Side Chains at the Interface of a Minibinder and an HxlR Family Regulator

The target is an HxlR family transcriptional regulator from Streptomyces, possibly a single domain of it. Its binding site is a mostly helical surface of hydrophobic and charged residues.

Target sequence: MGCTRVLDMNTCGVTAAITVIDGKWKTSLLWLLEAGPQRPGELRRQLPGLSEKVLTEALRAMEADGLVHREVHDVLPLKTVYSLTAFGRELSELLAPLSDWGHRHMEKQAAS

Starting binder, 72 residues: SGEELFAFLLMAARAFIAARRASGDPSVTEEFREMLRRFAASEPSSDEELLDTMRREVRAFLRRFGVPPDAQ

Here is the predicted structure of the unmutated complex.
């Protein structure tokens, strides 16, 4: 439950900052999983600064939204693999033009 | 900035999910694509204008598909 509703006006600034950070990781995870199923450790190595806790929270939230599928392989107990659902892939493809636009903005800001 | 872009992507993604859950209308996807195309073509002059545009576009999209703006 976010602070932008009438239910919790006292935490709006904190919720906004959390939303921005959360969106960064979820968007990055969405695009990384386009390459195929990946284990959490593989995703972490590709996203410097992402803690195991934040990664797990993001992936579980994405699972709850129907964007990713979590599969547990019994061959090596507790080996978890995440992959995009059909819905998650559709969303990723729809967001691709914004990703391209955002890259150009980041390059302009980072240019020295 | 890049932080505002990620905030928009999250807001847009949540709106798409909500609209798809609320409506079986196949046009949800095409309308979402058109919304994103308009945003990508925009050149906001400030972070405030960017954020205002994002909120306005998402709110209109949700209203079109019967999702209350407050329920995001």
């Amino acid at each position: 439950m976010g602070c932008t509703r009438v239910l919790d006006m006292n935490t709006c600034g904190v919720t906004a900052a959390i939303t921005v950070i959360d969106g960064k990781w979820k968007t990055s995870l969405l695009w990384l999983l386009e390459a195929g199923p990946q284990r959490p450790g593989e995703l972490r190595r590709q996203l410097p600064g992402l803690s195991e806790k934040v990664l797990t929270e993001a992936l579980r939230a994405m699972e709850a939204d129907g964007l990713v599928h979590r599969e547990v392989h019994d061959v090596l107990p507790l080996k978890t693999v995440y992959s995009l659902t059909a819905f998650g892939r559709e969303l990723s493809e729809l967001l691709a033009p914004l990703s391209d636009w955002g890259h150009r903005h980041m390059e302009k800001q980072a240019a020295s | 900035s890049g932080e505002e872009l990620f905030a928009f992507l999250l807001m847009a993604a949540r709106a798409f999910i909500a609209a798809r859950r609320a409506s079986g209308d196949p046009s949800v996807t095409e309308e979402f694509r058109e919304m994103l195309r308009r945003f990508a073509a925009s050149e906001p002059s400030s972070d405030e204008e960017l954020l205002d545009t994002m909120r306005r576009e998402v709110r209109a999209f949700l209203r079109r598909f019967g999702v209350p703006p407050d329920a995001q």

Every structure and binding effect here is computed, and only experiments could confirm them. Each candidate carries one mutation to the incumbent, the best binder so far.

Q: How would you characterise the impact of p.Arg20Glu on the bound state?

A: It is predicted to be destabilised. Arg20, in the binder's first helix, rests against target Phe87 and forms a salt bridge with target Glu90. With glutamate, the candidate cannot be placed reliably on the target. One plausible cause is repulsion between the two acids. The starting design stays.

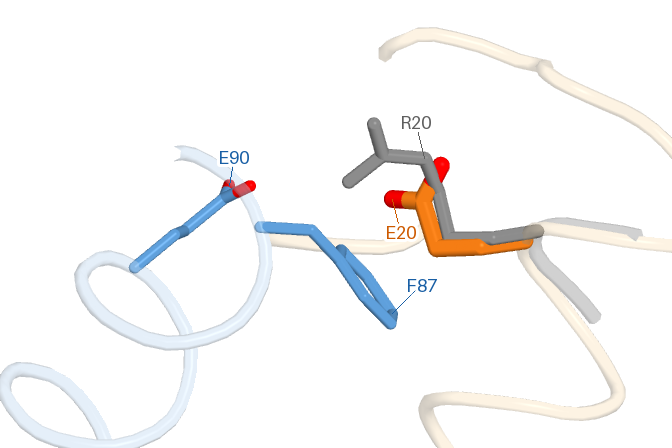
The p.Arg20Glu site with target Phe87 and Glu90, showing the old side chain in gray, the new in orange and target residues in blue. Dashes in these pictures mark polar contacts in a single prediction; some don't hold up in repeat predictions, and the text doesn't count them.

Q: Does p.Phe8Leu undermine what the incumbent already does well?

A: No, it builds on it, with a large predicted gain. In the first helix, binder Phe8 lies against target Leu98, whereas leucine only grazes target Leu98 and Trp101. Nearby, binder Leu5 trades target Trp101 for His103, and binder Leu9 reaches target Ser99. The smaller side chain may let the helix settle better. This candidate becomes the incumbent.

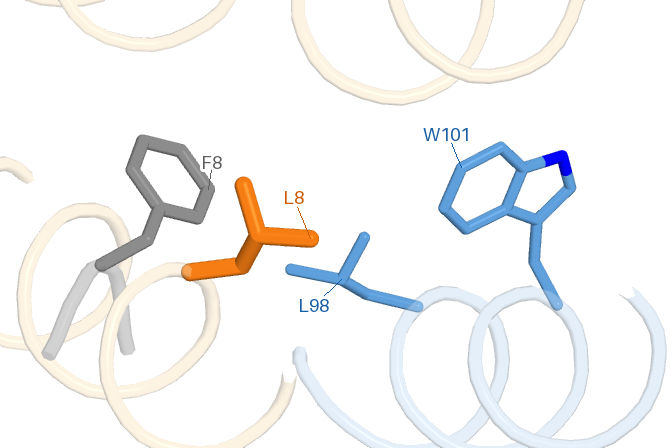
The p.Phe8Leu site with target Leu98 and Trp101.

Q: Is the effect of p.Met54Leu on affinity positive, negative, or null?

A: Strongly negative, by prediction. Binder Met54 reaches from the third helix to target Leu98, while leucine finds no lasting contact. Binder Leu5 and Leu9 also lose their newly gained partners. Methionine's longer, flexible chain probably spans a gap that leucine cannot, and it is retained.

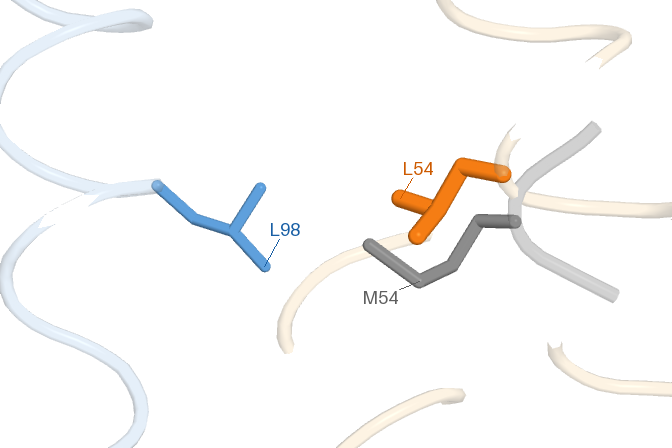
The p.Met54Leu site with target Leu98.

Q: How would you rate p.Ala12Val for affinity: positive, negative, or null?

A: Negative, most likely, and the computed loss is large. Binder Ala12, in the first helix, just brushes target Leu95 and Leu98. Valine leaves no dependable bound structure to inspect, so crowding by its branched side chain is only an inference. Alanine stays.

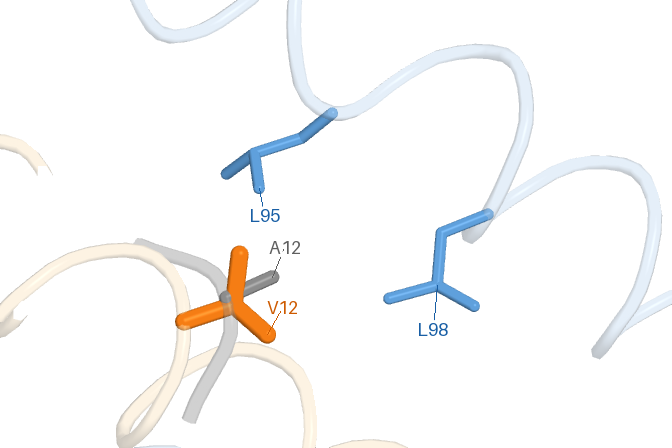
The p.Ala12Val site with target Leu95 and Leu98.

Q: After p.Phe39Ile, does binding to the target go down?

A: Yes, predicted binding falls sharply. Phe39, in the binder's second helix, sits against target Leu98 and Trp101, and with isoleucine the binding arrangement becomes uncertain. Both residues are hydrophobic, which suggests that the ring's size and flat shape matter. The incumbent stands.

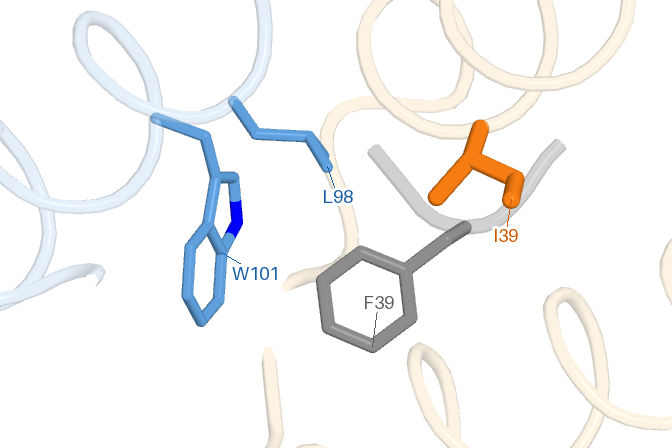
The p.Phe39Ile site with target Leu98 and Trp101.

Q: What does p.Phe16His do to the bound state?

A: The modelled bound state is greatly destabilised. From the first helix, binder Phe16 nestles among target Phe87, Glu90, Leu91 and Leu94. The histidine candidate yields no trustworthy complex and is dropped. Its smaller, more polar ring presumably suits this mostly oily patch poorly.

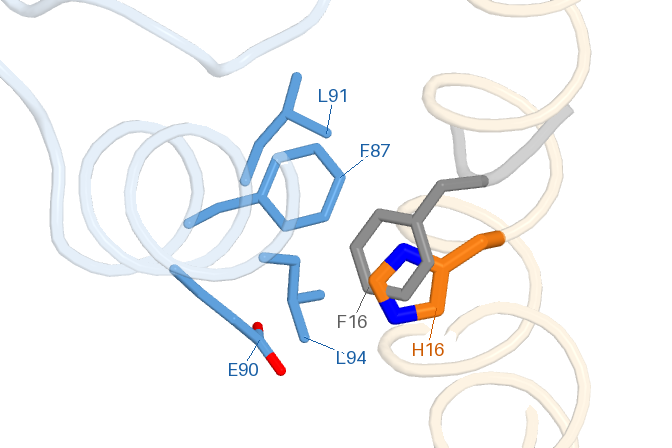
The p.Phe16His variant laid onto the earlier design's pose, with target Phe87, Glu90, Leu91 and Leu94.

Q: Does p.Ala40Met undermine the incumbent's hold on the target?

A: No, it is predicted to strengthen it. Binder Ala40, in the second helix, meets only target Trp101. Methionine keeps that contact, adds target Pro97 and Leu98, and makes a backbone hydrogen bond to the same tryptophan. Covering more nonpolar surface probably explains the gain, and the mutation is carried forward.

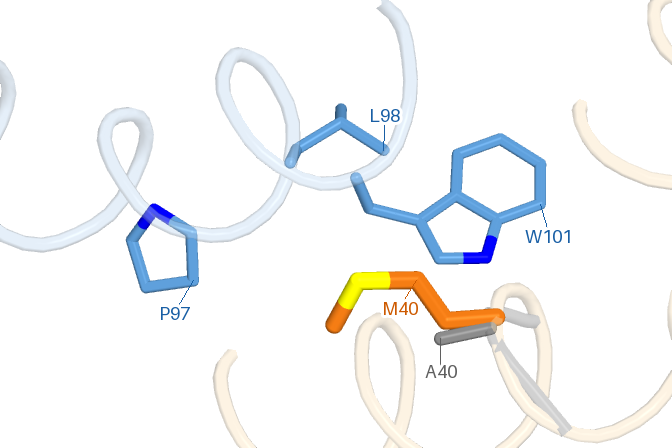
The p.Ala40Met site with target Pro97, Leu98 and Trp101.

Q: Is p.Ala12Thr positive, negative, or null for affinity?

A: Negative, as computed. Threonine presses on target Leu95 and Leu98, which alanine only skims, but binder Leu10, Thr29 and Met54 lose touch with target Gly23, Leu94 and Leu98, respectively. Like valine, threonine branches close to the backbone and may wedge the surfaces apart. Alanine is kept.

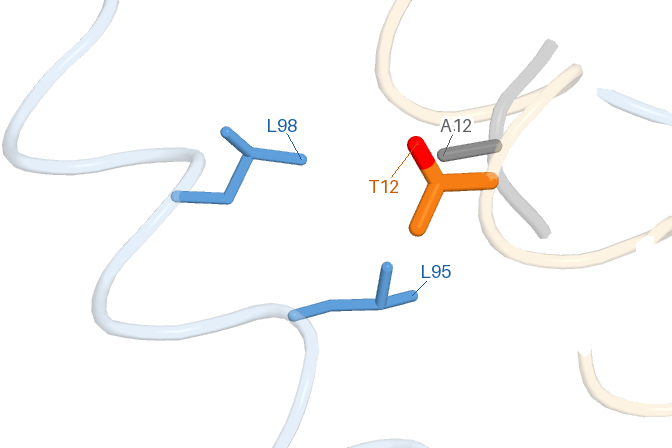
The p.Ala12Thr site with target Leu95 and Leu98.

Q: What rating would you give p.Phe6Leu for affinity?

A: Null, most likely, going by the prediction. Binder Phe6, early in the first helix, leans on target Lys24, and leucine meets both that residue and target Val20. Elsewhere, a contact with target Met106 appears while some with target Leu94 and Pro97 disappear. The changes may cancel, and the incumbent remains.

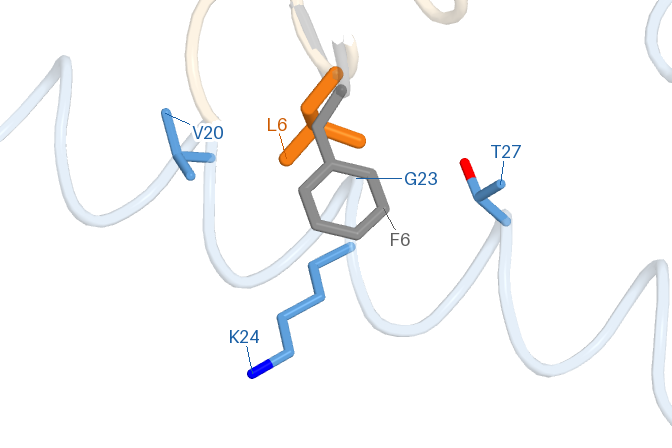
The p.Phe6Leu site with target Val20, Gly23, Lys24 and Thr27.

Q: Does binding drop after p.Arg20Ile?

A: No, it is expected to stay about level. Isoleucine preserves the contact with target Phe87 but gives up the salt bridge to target Glu90. That bridge therefore seems dispensable, and glutamate's earlier penalty more likely reflects the added negative charge. With no clear gain, arginine stays.

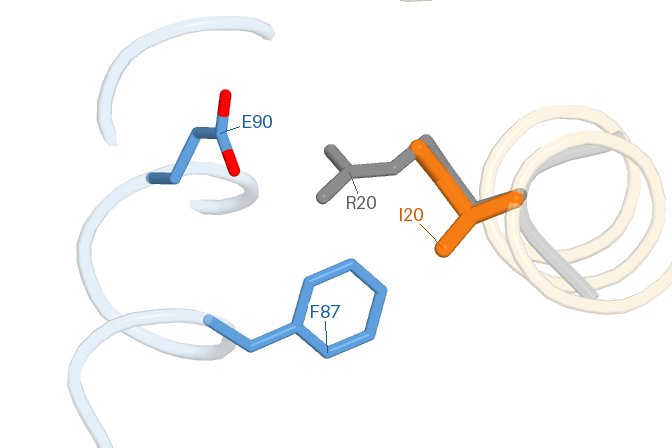
The p.Arg20Ile site with target Phe87 and Glu90.

Q: How would you describe the bound state after p.Ser45Gln?

A: Its predicted stability is essentially unaltered. Ser45 lies in a binder loop at the fringe of target Gln109, and the longer glutamine engages that residue just as lightly. Neither polar side chain appears to contribute much, and the mutation is set aside.

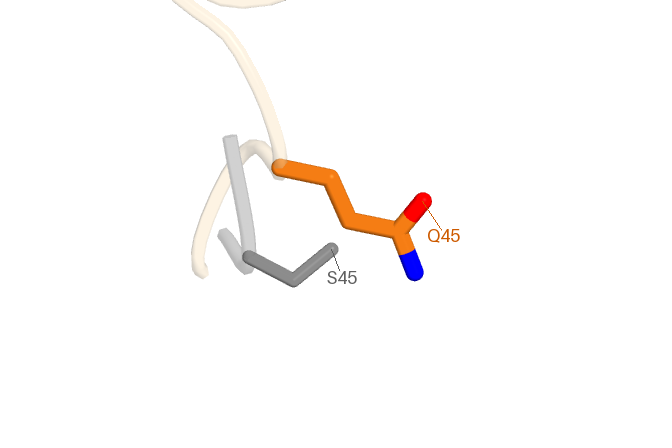
The p.Ser45Gln site, with no target residue near enough to draw.

Q: Does p.Leu10Ala undercut the incumbent's strengths?

A: No, it adds to them, improving predicted binding. Binder Leu10, in the first helix, lies against target Gly23, while alanine only brushes target Thr19 and Gly23. A close approach between positive charges, binder Arg14 and target Lys26, also disappears. However, it disappears with p.Ser45Gln too, without benefit, so relief of crowding may be the better explanation. This candidate takes over as incumbent.

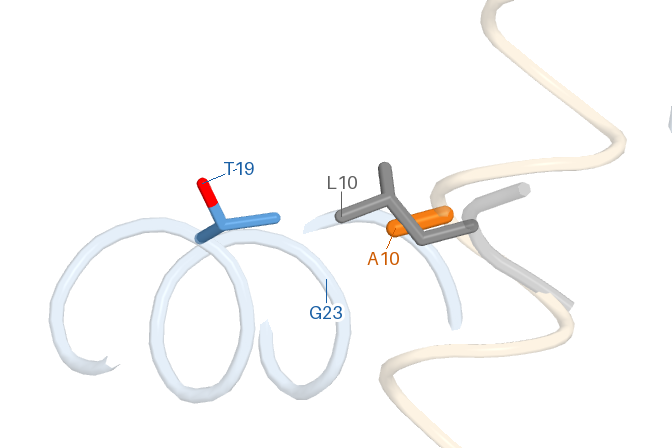
The p.Leu10Ala site with target Thr19 and Gly23.

Q: Is the effect of p.Ala13Gly positive, negative, or null?

A: About null for computed affinity. In the first helix, binder Ala13 sets its methyl group against target Leu91, whereas glycine scarcely reaches target Leu91 and Leu95. Glycine also tends to weaken helices, though a new contact between binder Phe6 and target Thr27 might compensate. Alanine remains.

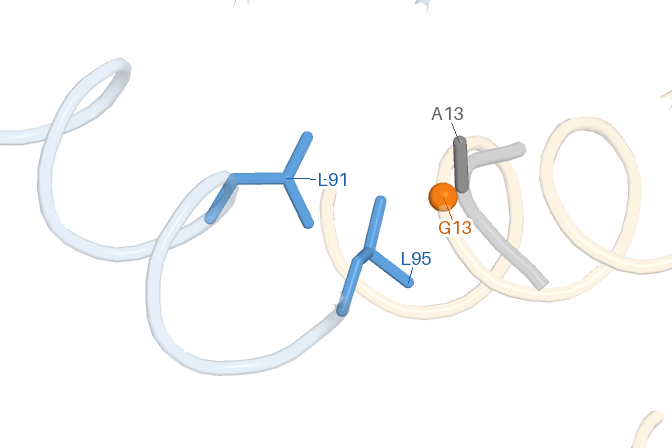
The p.Ala13Gly site with target Leu91 and Leu95.

Q: How would you rate p.Leu5Met for affinity?

A: Most likely null, the model suggests. Binder Leu5, in the first helix, contacts target Gly102 and His103, and methionine shifts to target Leu98 and Gly102. Binder Pro44 also slips off target Trp101. The exchange looks roughly even, and leucine stays.

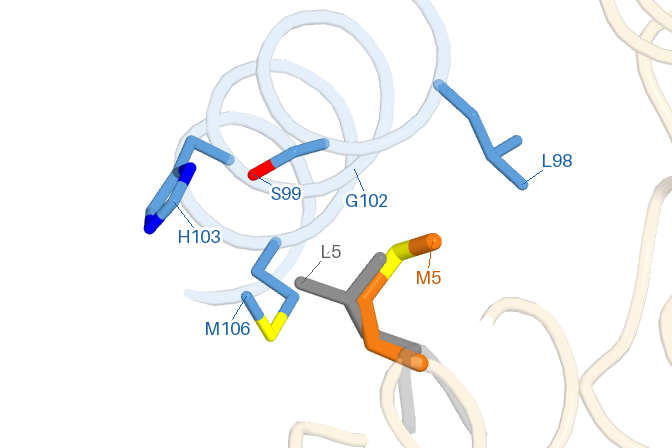
The p.Leu5Met site with target Leu98, Ser99, Gly102, His103 and Met106.

Q: With p.Ile17Asp, does binding go down?

A: Yes, modelled binding goes down steeply. Binder Ile17, in the first helix, fits against target Asp65, Leu67, Phe87 and Leu91. Aspartate loses both leucines and brings a negative charge beside target Asp65, whose salt bridge with binder Arg21 breaks. Repulsion and lost hydrophobic packing probably act together. The candidate is discarded.

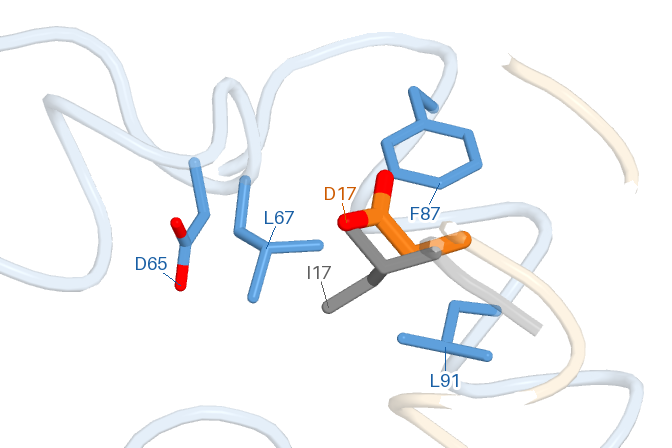
The p.Ile17Asp site with target Asp65, Leu67, Phe87 and Leu91.

Q: How would you characterise the bound state with p.Arg21Leu?

A: It is predicted to be severely destabilised. Binder Arg21, late in the first helix, forms a hydrogen bond to the backbone of target Ala64 and a salt bridge with target Asp65. Leucine can make neither and merely grazes the aspartate, which likely accounts for the loss. Arginine is retained.

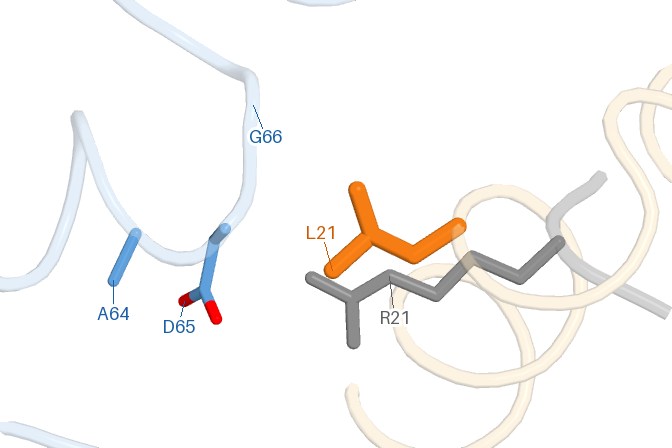
The p.Arg21Leu site with target Ala64, Asp65 and Gly66.

The best design overall carries p.Phe8Leu/p.Leu10Ala/p.Ala40Met. It is predicted to bind far better than the start, with a confidently modelled interface.

Final sequence: SGEELFALLAMAARAFIAARRASGDPSVTEEFREMLRRFMASEPSSDEELLDTMRREVRAFLRRFGVPPDAQ

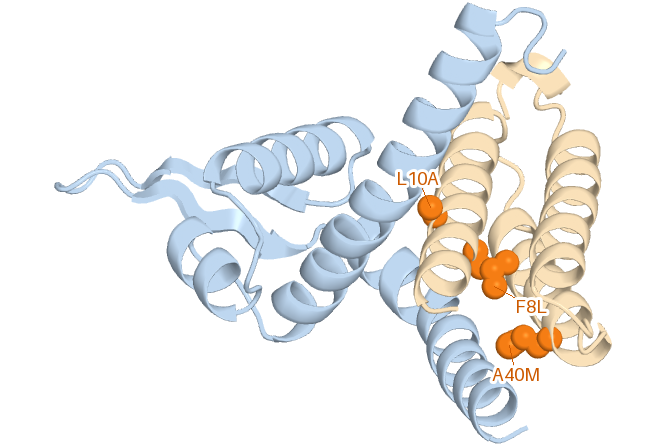
The whole final complex, with the target in pale blue, the binder in pale orange and side chains that differ from the start as orange spheres.

The predictions favor a largely hydrophobic face with well-matched shapes. Binder Phe16 and Ile17 cover the patch around target Phe87 and Leu91. The ring of binder Phe39 and the long methionines at binder positions 40 and 54 serve the patch around target Leu98 and Trp101. Binder Arg21 supplies a polar anchor at target Ala64 and Asp65.

Along the binder's first helix, the predictions prefer modest bulk in places: leucine at position 8 and alanine at 10 and 12. Binder positions 5, 6, 13 and 45 tolerate the alternatives tried, and 20 accepts arginine or isoleucine. The predictions argue against giving the binder acids at 17 or 20, valine or threonine at 12, histidine at 16, isoleucine at 39, or leucine at 21 or 54.